The starting design was an 89-residue helical minibinder set against a bacterial ABM domain-containing protein. Its second and third helices, with the loop between them, lay across a surface of target helix, loop and strand. All structures and binding changes described here were computed by a model that evaluates predicted interfaces, and none was measured.

Target sequence: MILELARIDIKESTNAEFEAALEKAKGVISQAKGFQKISVKKCIEQANRYILLIEWDTLEDHTIGFRESELFKEWRALIGPFFLEPPLVQHYI

Starting binder: SPEEEGLAEVRRRYGGTPAMRRFERAMERYLRRHLRELAGSRDLASLMAQIVAFTFERELGEAPSKAQAKGLARLYRRRLRELAEEAAR

The two are predicted to dock like this:
Amino acid sequence: MILELARIDIKESTNAEFEAALEKAKGVISQAKGFQKISVKKCIEQANRYILLIEWDTLEDHTIGFRESELFKEWRALIGPFFLEPPLVQHYI
Amino acid sequence: SPEEEGLAEVRRRYGGTPAMRRFERAMERYLRRHLRELAGSRDLASLMAQIVAFTFERELGEAPSKAQAKGLARLYRRRLRELAEEAAR
């Protein structure tokens, strides 16, 4: 099991729309091979900041399988428009 | 190569423009801000392409072509290595 942590800063005043899009995006990523779980946390101190905690069977399921899939394109199309900057992603064991 | 052709096209279409200068500054700032994380990334090629495409569209108002994105991603992966070497000195 590998934990993906992604920190996402979104455009101001788009929280409700982002959260709605993210609910749809959860349905997309849940179809990915090796996907286990997603948790979303909103930063208390910065209203436009979220973290995604995503569990994968293997690192390669995320970094190769998902990233190269049509599912990733759908995921990005749903939530990408809200990003202030590209999210930086790191992985934990 | 497609990367060289893509960079040549970027230079022809956007070279010297204020938007291109904003793109370049934004890329430099992003790489410096996240240097440690990017330099160690296990998926840097894909990640850099995404960073380039995002930043290009935001600053220039249109998505880069596949060749432009590949050329820019190669360029900024090289820039990242330079920054990492400077930090290690």

Binder Y30, I51 and F54 gathered around P86 in the target's F83–P87 loop, where binder R33 formed a salt bridge with E85 and R58 hydrogen-bonded to the L84 backbone. Binder H34 and E37 rested on target L88 in the adjoining strand. Toward the target's helices, binder R42 touched L59, D43 paired with R67, and Q50 met F72.

Each mutant was made from the incumbent, the best design so far, and compared with it. All substitutions are in the binder.

## Mutant 1

L47->E raised the predicted affinity. The leucine, in helix 3, had only grazed target R67 and P87. Glutamate formed a salt bridge with R67, replacing the one from binder D43, and lay against target V89, while binder D43 and S46 gained hydrogen bonds to target T63. An acid probably suited the neighboring arginine better than a hydrocarbon did. This mutant became the incumbent.

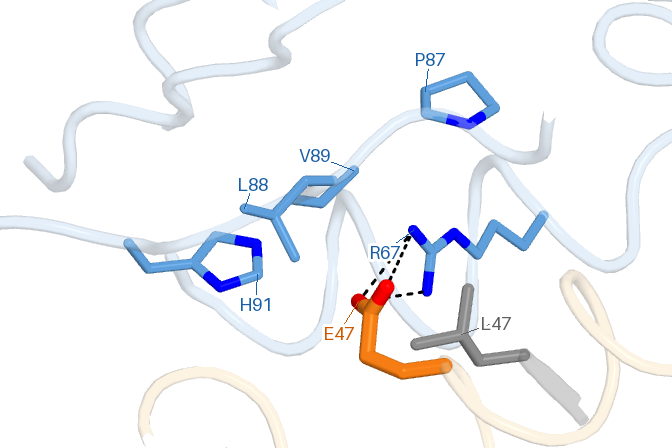
L47->E near target R67 and V89, with the old side chain gray, the new one orange and target residues blue. Here and below, any dashes link polar atoms that lie close in one sampled model; a bond that most other predictions lack is treated as absent in the text.

## Mutant 2

With Y30->H + E37->Q + E47->Q, computed binding dropped sharply, and the model could not place the binder reliably. Y30 had hydrogen-bonded to the backbone of target P86 and P87, which a shorter histidine might not reach, and neutral glutamine could not keep the salt bridge from E47 to target R67. Either loss could have contributed.

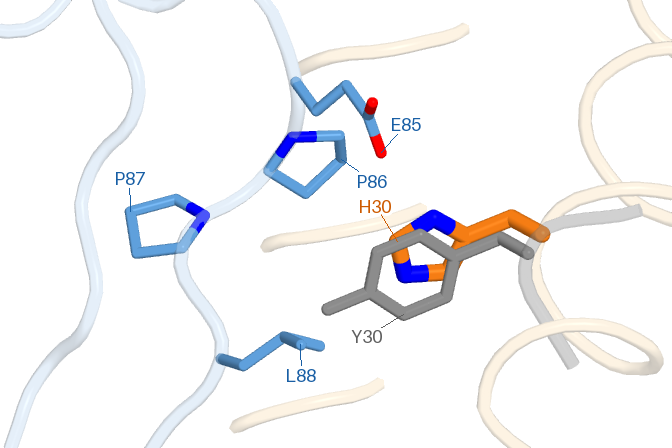
Y30->H beside target E85, P86, P87 and L88.

## Mutant 3

E28->D + H34->N + S46->Y + E47->Y ranked lower. Position 28 stayed clear of the target, and N34 still touched target L88. Y46 leaned on target R67 but lacked serine's hydrogen bonds, while Y47 traded the R67 salt bridge for hydrogen bonds to R67 and the V89 backbone. Binder Y30 also lost part of its hold on the target loop. Adjacent aromatic rings may have crowded a patch suited to smaller polar groups.

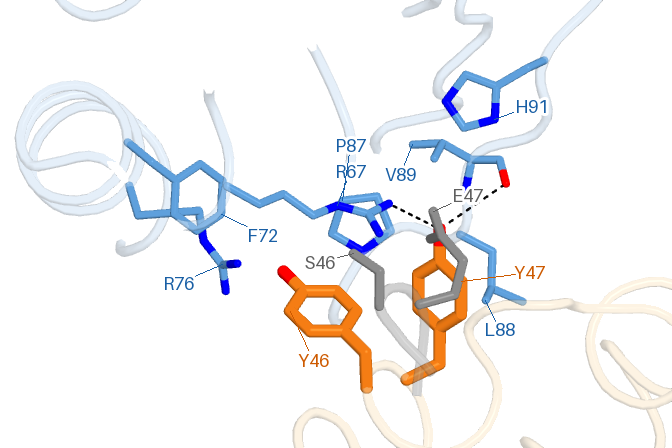
E47->Y and S46->Y near target R67, L88 and V89.

## Mutant 4

Predicted affinity fell steeply for Y30->I + R33->F + E37->K + F54->W, which yielded no dependable binding mode. The substitutions removed the hydroxyl of Y30 and the charge that paired R33 with target E85, reversed the charge beside target Q90, and enlarged the ring against the target loop. None could be blamed individually.

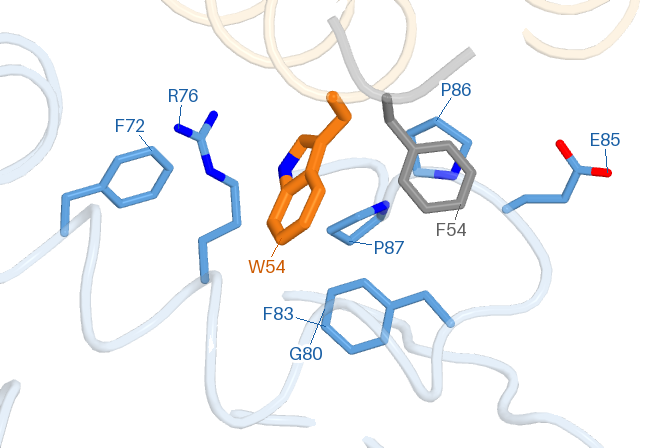
F54->W near target G80, F83, E85 and P86.

## Mutant 5

Y30->Q + E37->S + Q50->R + A53->S ranked far lower, with the binder's position left uncertain. Glutamine lacked the ring that Y30 had laid over target P86, and serine shortened the reach toward target L88 and Q90. R50 put a positive charge where glutamine had touched target R67, inviting repulsion. A53 had merely brushed target R76.

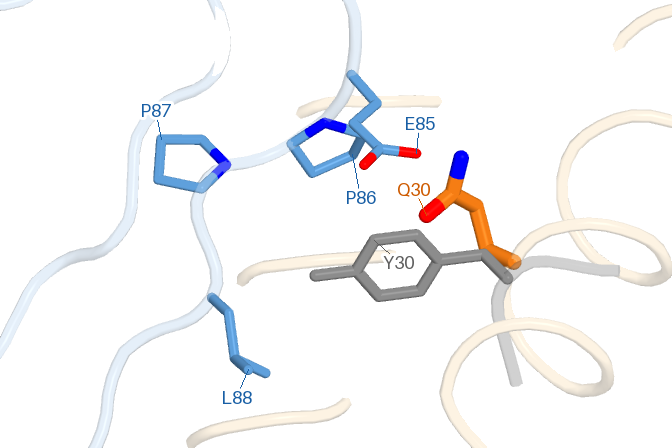
Y30->Q beside target E85, P86 and P87.

## Mutant 6

I51->L alone caused a large decrease in predicted affinity, and no convincing complex emerged. I51, in helix 3, had sat against target P86. Leucine has the same size and similar hydrophobicity but branches one carbon farther from the backbone, so the result suggested a need for isoleucine's particular shape, either against the proline or within the binder's own fold.

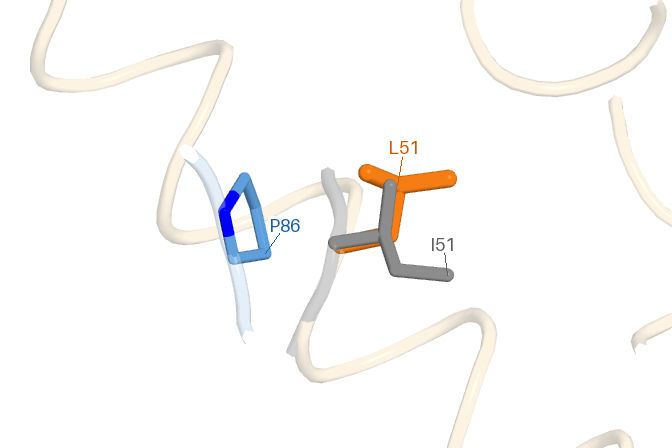
I51->L next to target P86.

## Mutant 7

Computed binding went up with F54->W + A69->V. Tryptophan kept phenylalanine's contacts along target F83 through P86 and added a hydrogen bond to the backbone of G80, something its indole NH can do and a phenyl ring cannot. V69, in helix 4, made no lasting target contact. The new bond was the likelier cause, although this mutant did not separate the substitutions. Both were carried forward.

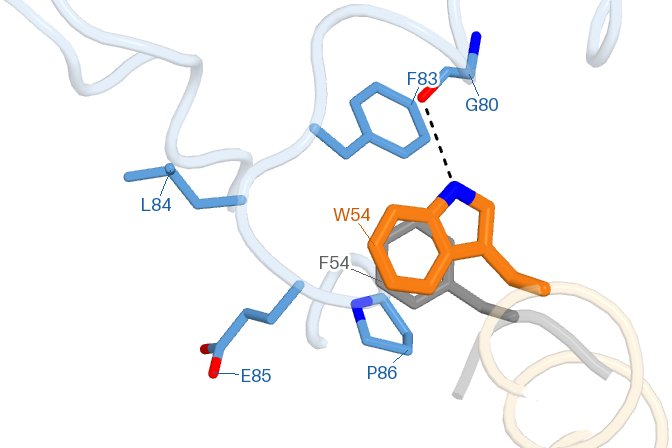
F54->W among target G80, F83, L84, E85 and P86.

## Mutant 8

M27->V + H34->N + Y76->F ranked higher and became the incumbent. In helix 2, H34 had been hydrogen-bonded to target E85. Asparagine bonded to target R7 instead and stayed against L88, which binder L38 now also touched. Binder positions 27 and 76 lay off the interface but could have affected the fold. H34->N had also appeared in the lower-ranking mutant 3, so its own contribution remained uncertain.

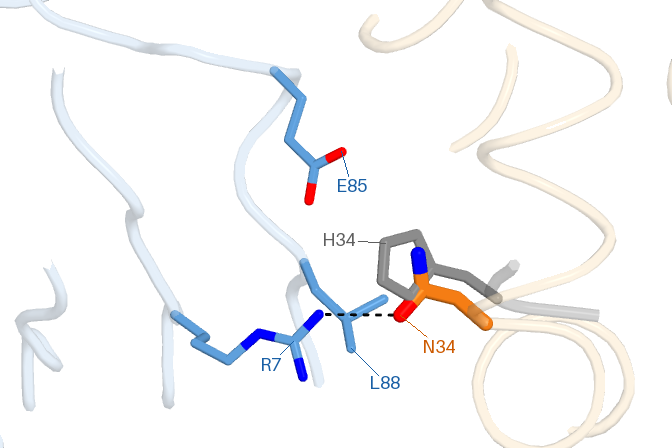
H34->N with target R7, E85 and L88.

## Mutant 9

R33->A + L38->A + R42->K + I51->G sent computed binding far down, leaving no trustworthy placement. The truncations removed the salt bridge to target E85 and the nonpolar groups against L88 and P86, whereas the change beside target L59 was conservative. Glycine may also have destabilized helix 3.

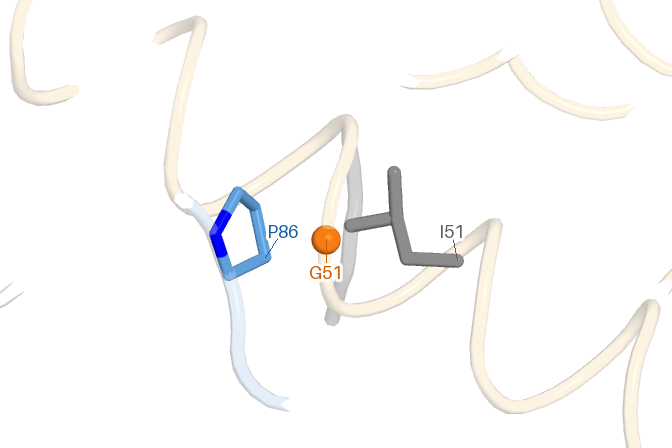
I51->G next to target P86.

## Mutant 10

Predicted affinity increased with P2->E + T17->S + R42->A + Q50->D. Positions 2 and 17 lay away from the target, and A42 still touched target L59. Q50 had rested against target R67 and F72. Aspartate left F72, stayed by R67 and took over a salt bridge to target R76 from binder E57. Adding an acid and removing an arginine plausibly suited this basic patch, though no substitution was isolated. All four were kept.

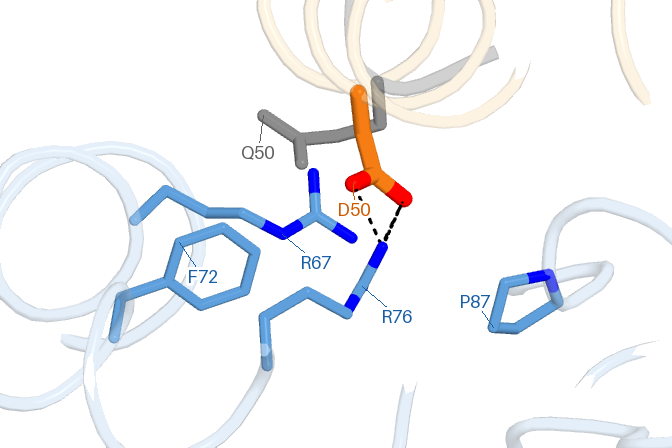
Q50->D near target R67, F72 and R76.

## Mutant 11

The reversion W54->F ranked far lower. Phenylalanine still covered target F83 through P86, but the hydrogen bond to G80 disappeared. Farther away, binder D43 and S46 lost their hydrogen bonds to target T63, and new salt bridges to R67 evidently did not compensate. This single substitution showed that tryptophan mattered in the model, perhaps by setting the position of the whole helix.

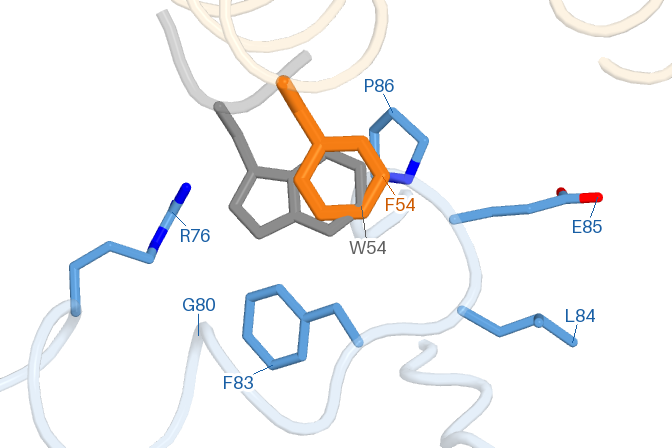
W54->F near target G80, F83 and P86.

## Mutant 12

W54->Y also lowered predicted affinity greatly. Tyrosine touched target F83 and P86 but lost L84, E85 and the bond to G80, and the binder's hydrogen bonds to T63 again vanished. Its hydroxyl apparently could not stand in for the indole NH, which points in a different direction from a broader ring.

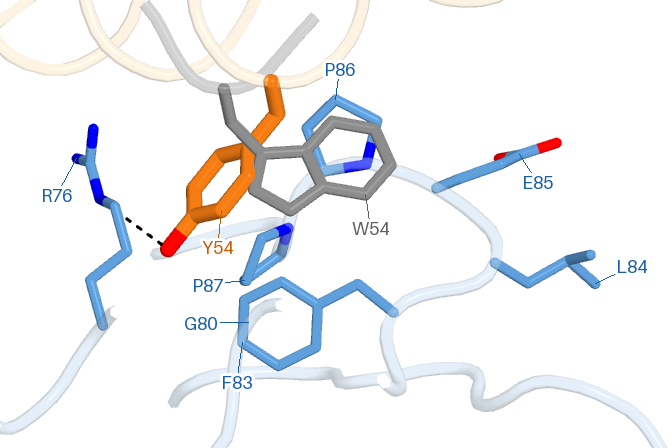
W54->Y near target G80 and the F83–P87 loop.

## Mutant 13

For E37->H + D43->W + I51->Y, computed binding went down heavily and the complex could not be modelled with confidence. Rings replaced side chains that had fitted against target L88 and Q90, T63, and P86, respectively. Crowding was a plausible cause, especially as position 51 had not tolerated even leucine.

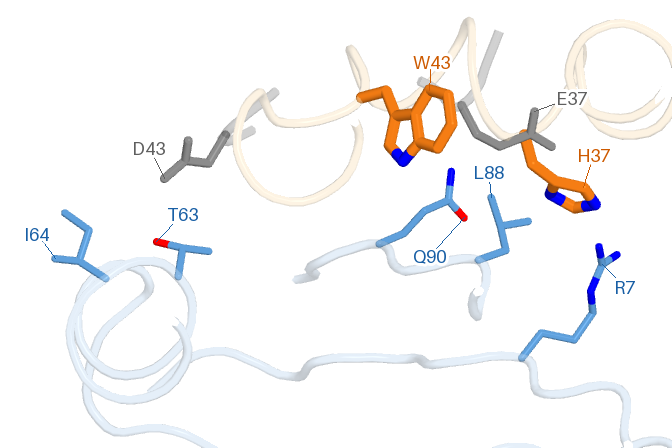
E37->H and D43->W near target T63, L88 and Q90.

## Mutant 14

E37->D left predicted affinity essentially unchanged. The shorter acid, in helix 2, kept the contacts with target L88 and Q90 and added a hydrogen bond to Q90. That exposed bond may have offered little over bonding to water. The incumbent retained E37.

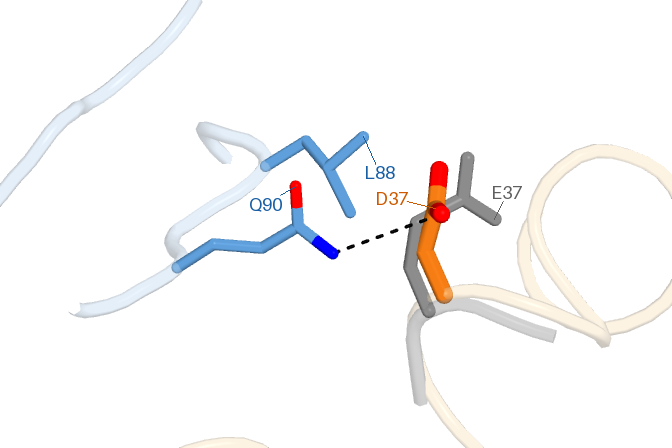
E37->D beside target L88 and Q90.

## Mutant 15

L38->K + S46->A + R58->K ranked much lower. K38 gained a hydrogen bond to the target V89 backbone, and K58 preserved the one to L84. Alanine, however, lacked the hydroxyl through which S46 had bonded to target T63 and R67, and binder E47 lost both its R67 salt bridge and its V89 contact. Disruption of this polar network probably outweighed the gain.

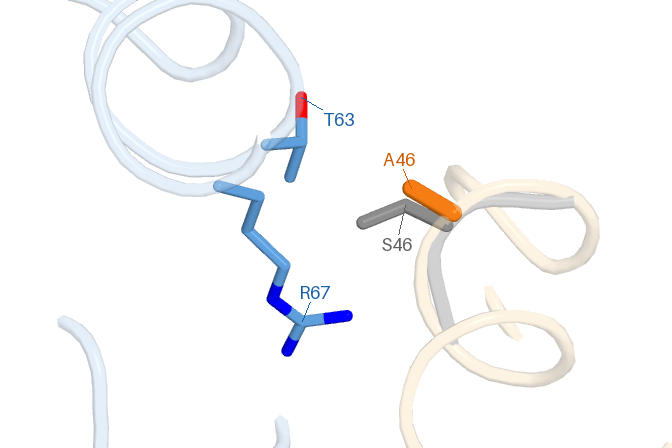
S46->A beside target T63 and R67.

## Mutant 16

Predicted affinity decreased markedly with D43->Y + S46->W + D50->E + W54->Y. Y43 kept a hydrogen bond to target T63, and W46 spread over H62, T63, V89 and H91 but gave up R67. E50 shifted its salt bridge from target R76 to R67, which binder E47 relinquished. Y54 bonded to the target F83 backbone instead of G80. Since W54->Y had been very costly alone, it may explain much of the decline.

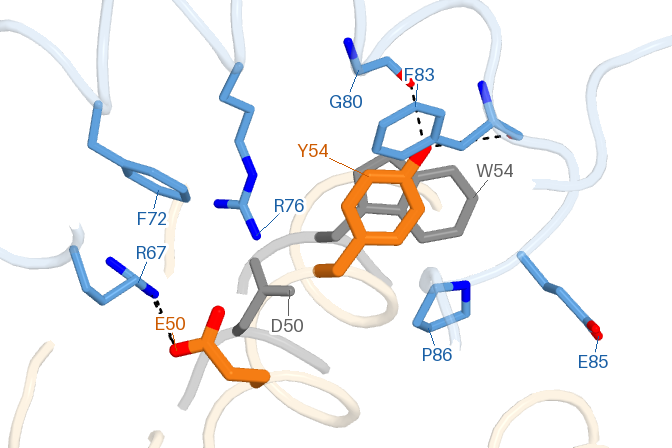
W54->Y and D50->E near target R67, R76, G80 and F83.

## Mutant 17

E37->Y brought a large fall in computed binding. Tyrosine touched target L88 and Q90 just as glutamate had, so the contacts did not explain the result. Given that aspartate was tolerated, the lost charge or the added bulk may have been responsible.

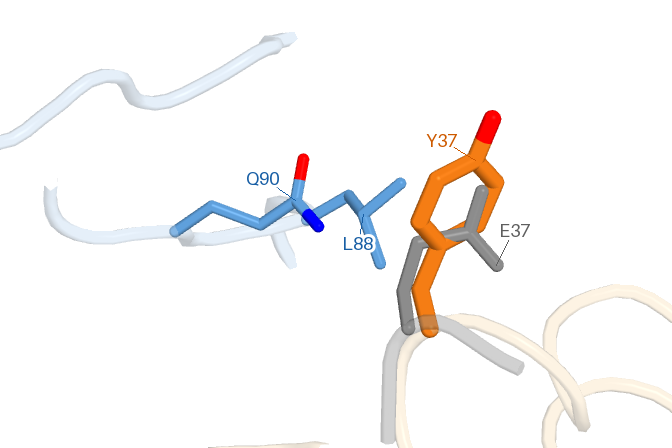
E37->Y beside target L88 and Q90.

## The resulting design

The best design overall was mutant 10, which accumulated the substitutions of mutants 1, 7, 8 and 10. It ranked far higher than the starting design, with a confidently predicted interface.

Final binder: SEEEEGLAEVRRRYGGSPAMRRFERAVERYLRRNLRELAGSADLASEMADIVAWTFERELGEAPSKAQVKGLARLFRRRLRELAEEAAR

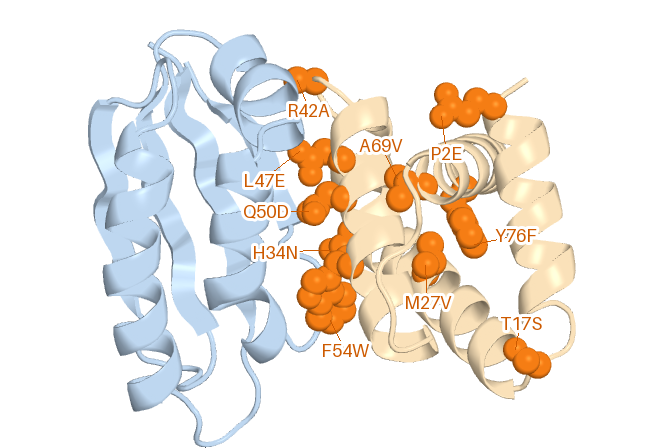
The final complex, with the target pale blue, the binder pale orange and side chains that differ from the start as orange spheres.

The predictions favored closely fitted side chains around the target's F83–P87 loop. Binder position 54 called for tryptophan, which covered the loop and hydrogen-bonded to target G80, and position 51 for isoleucine against P86. Binder Y30 and R58 added bonds to the loop's backbone, although neither was tested alone.

Around target T63, R67 and R76, the predictions favored acids and small polar groups: binder D43, S46, E47 and D50, of which only E47 was isolated. Along target L88 and Q90, they favored either acid at binder position 37 and accommodated asparagine at 34.

The clearest things to avoid were phenylalanine or tyrosine at 54, leucine at 51 and tyrosine at 37. Mutants that replaced Y30 or put bulky rings at 43, 46 or 47 also ranked lower, though always with other substitutions present.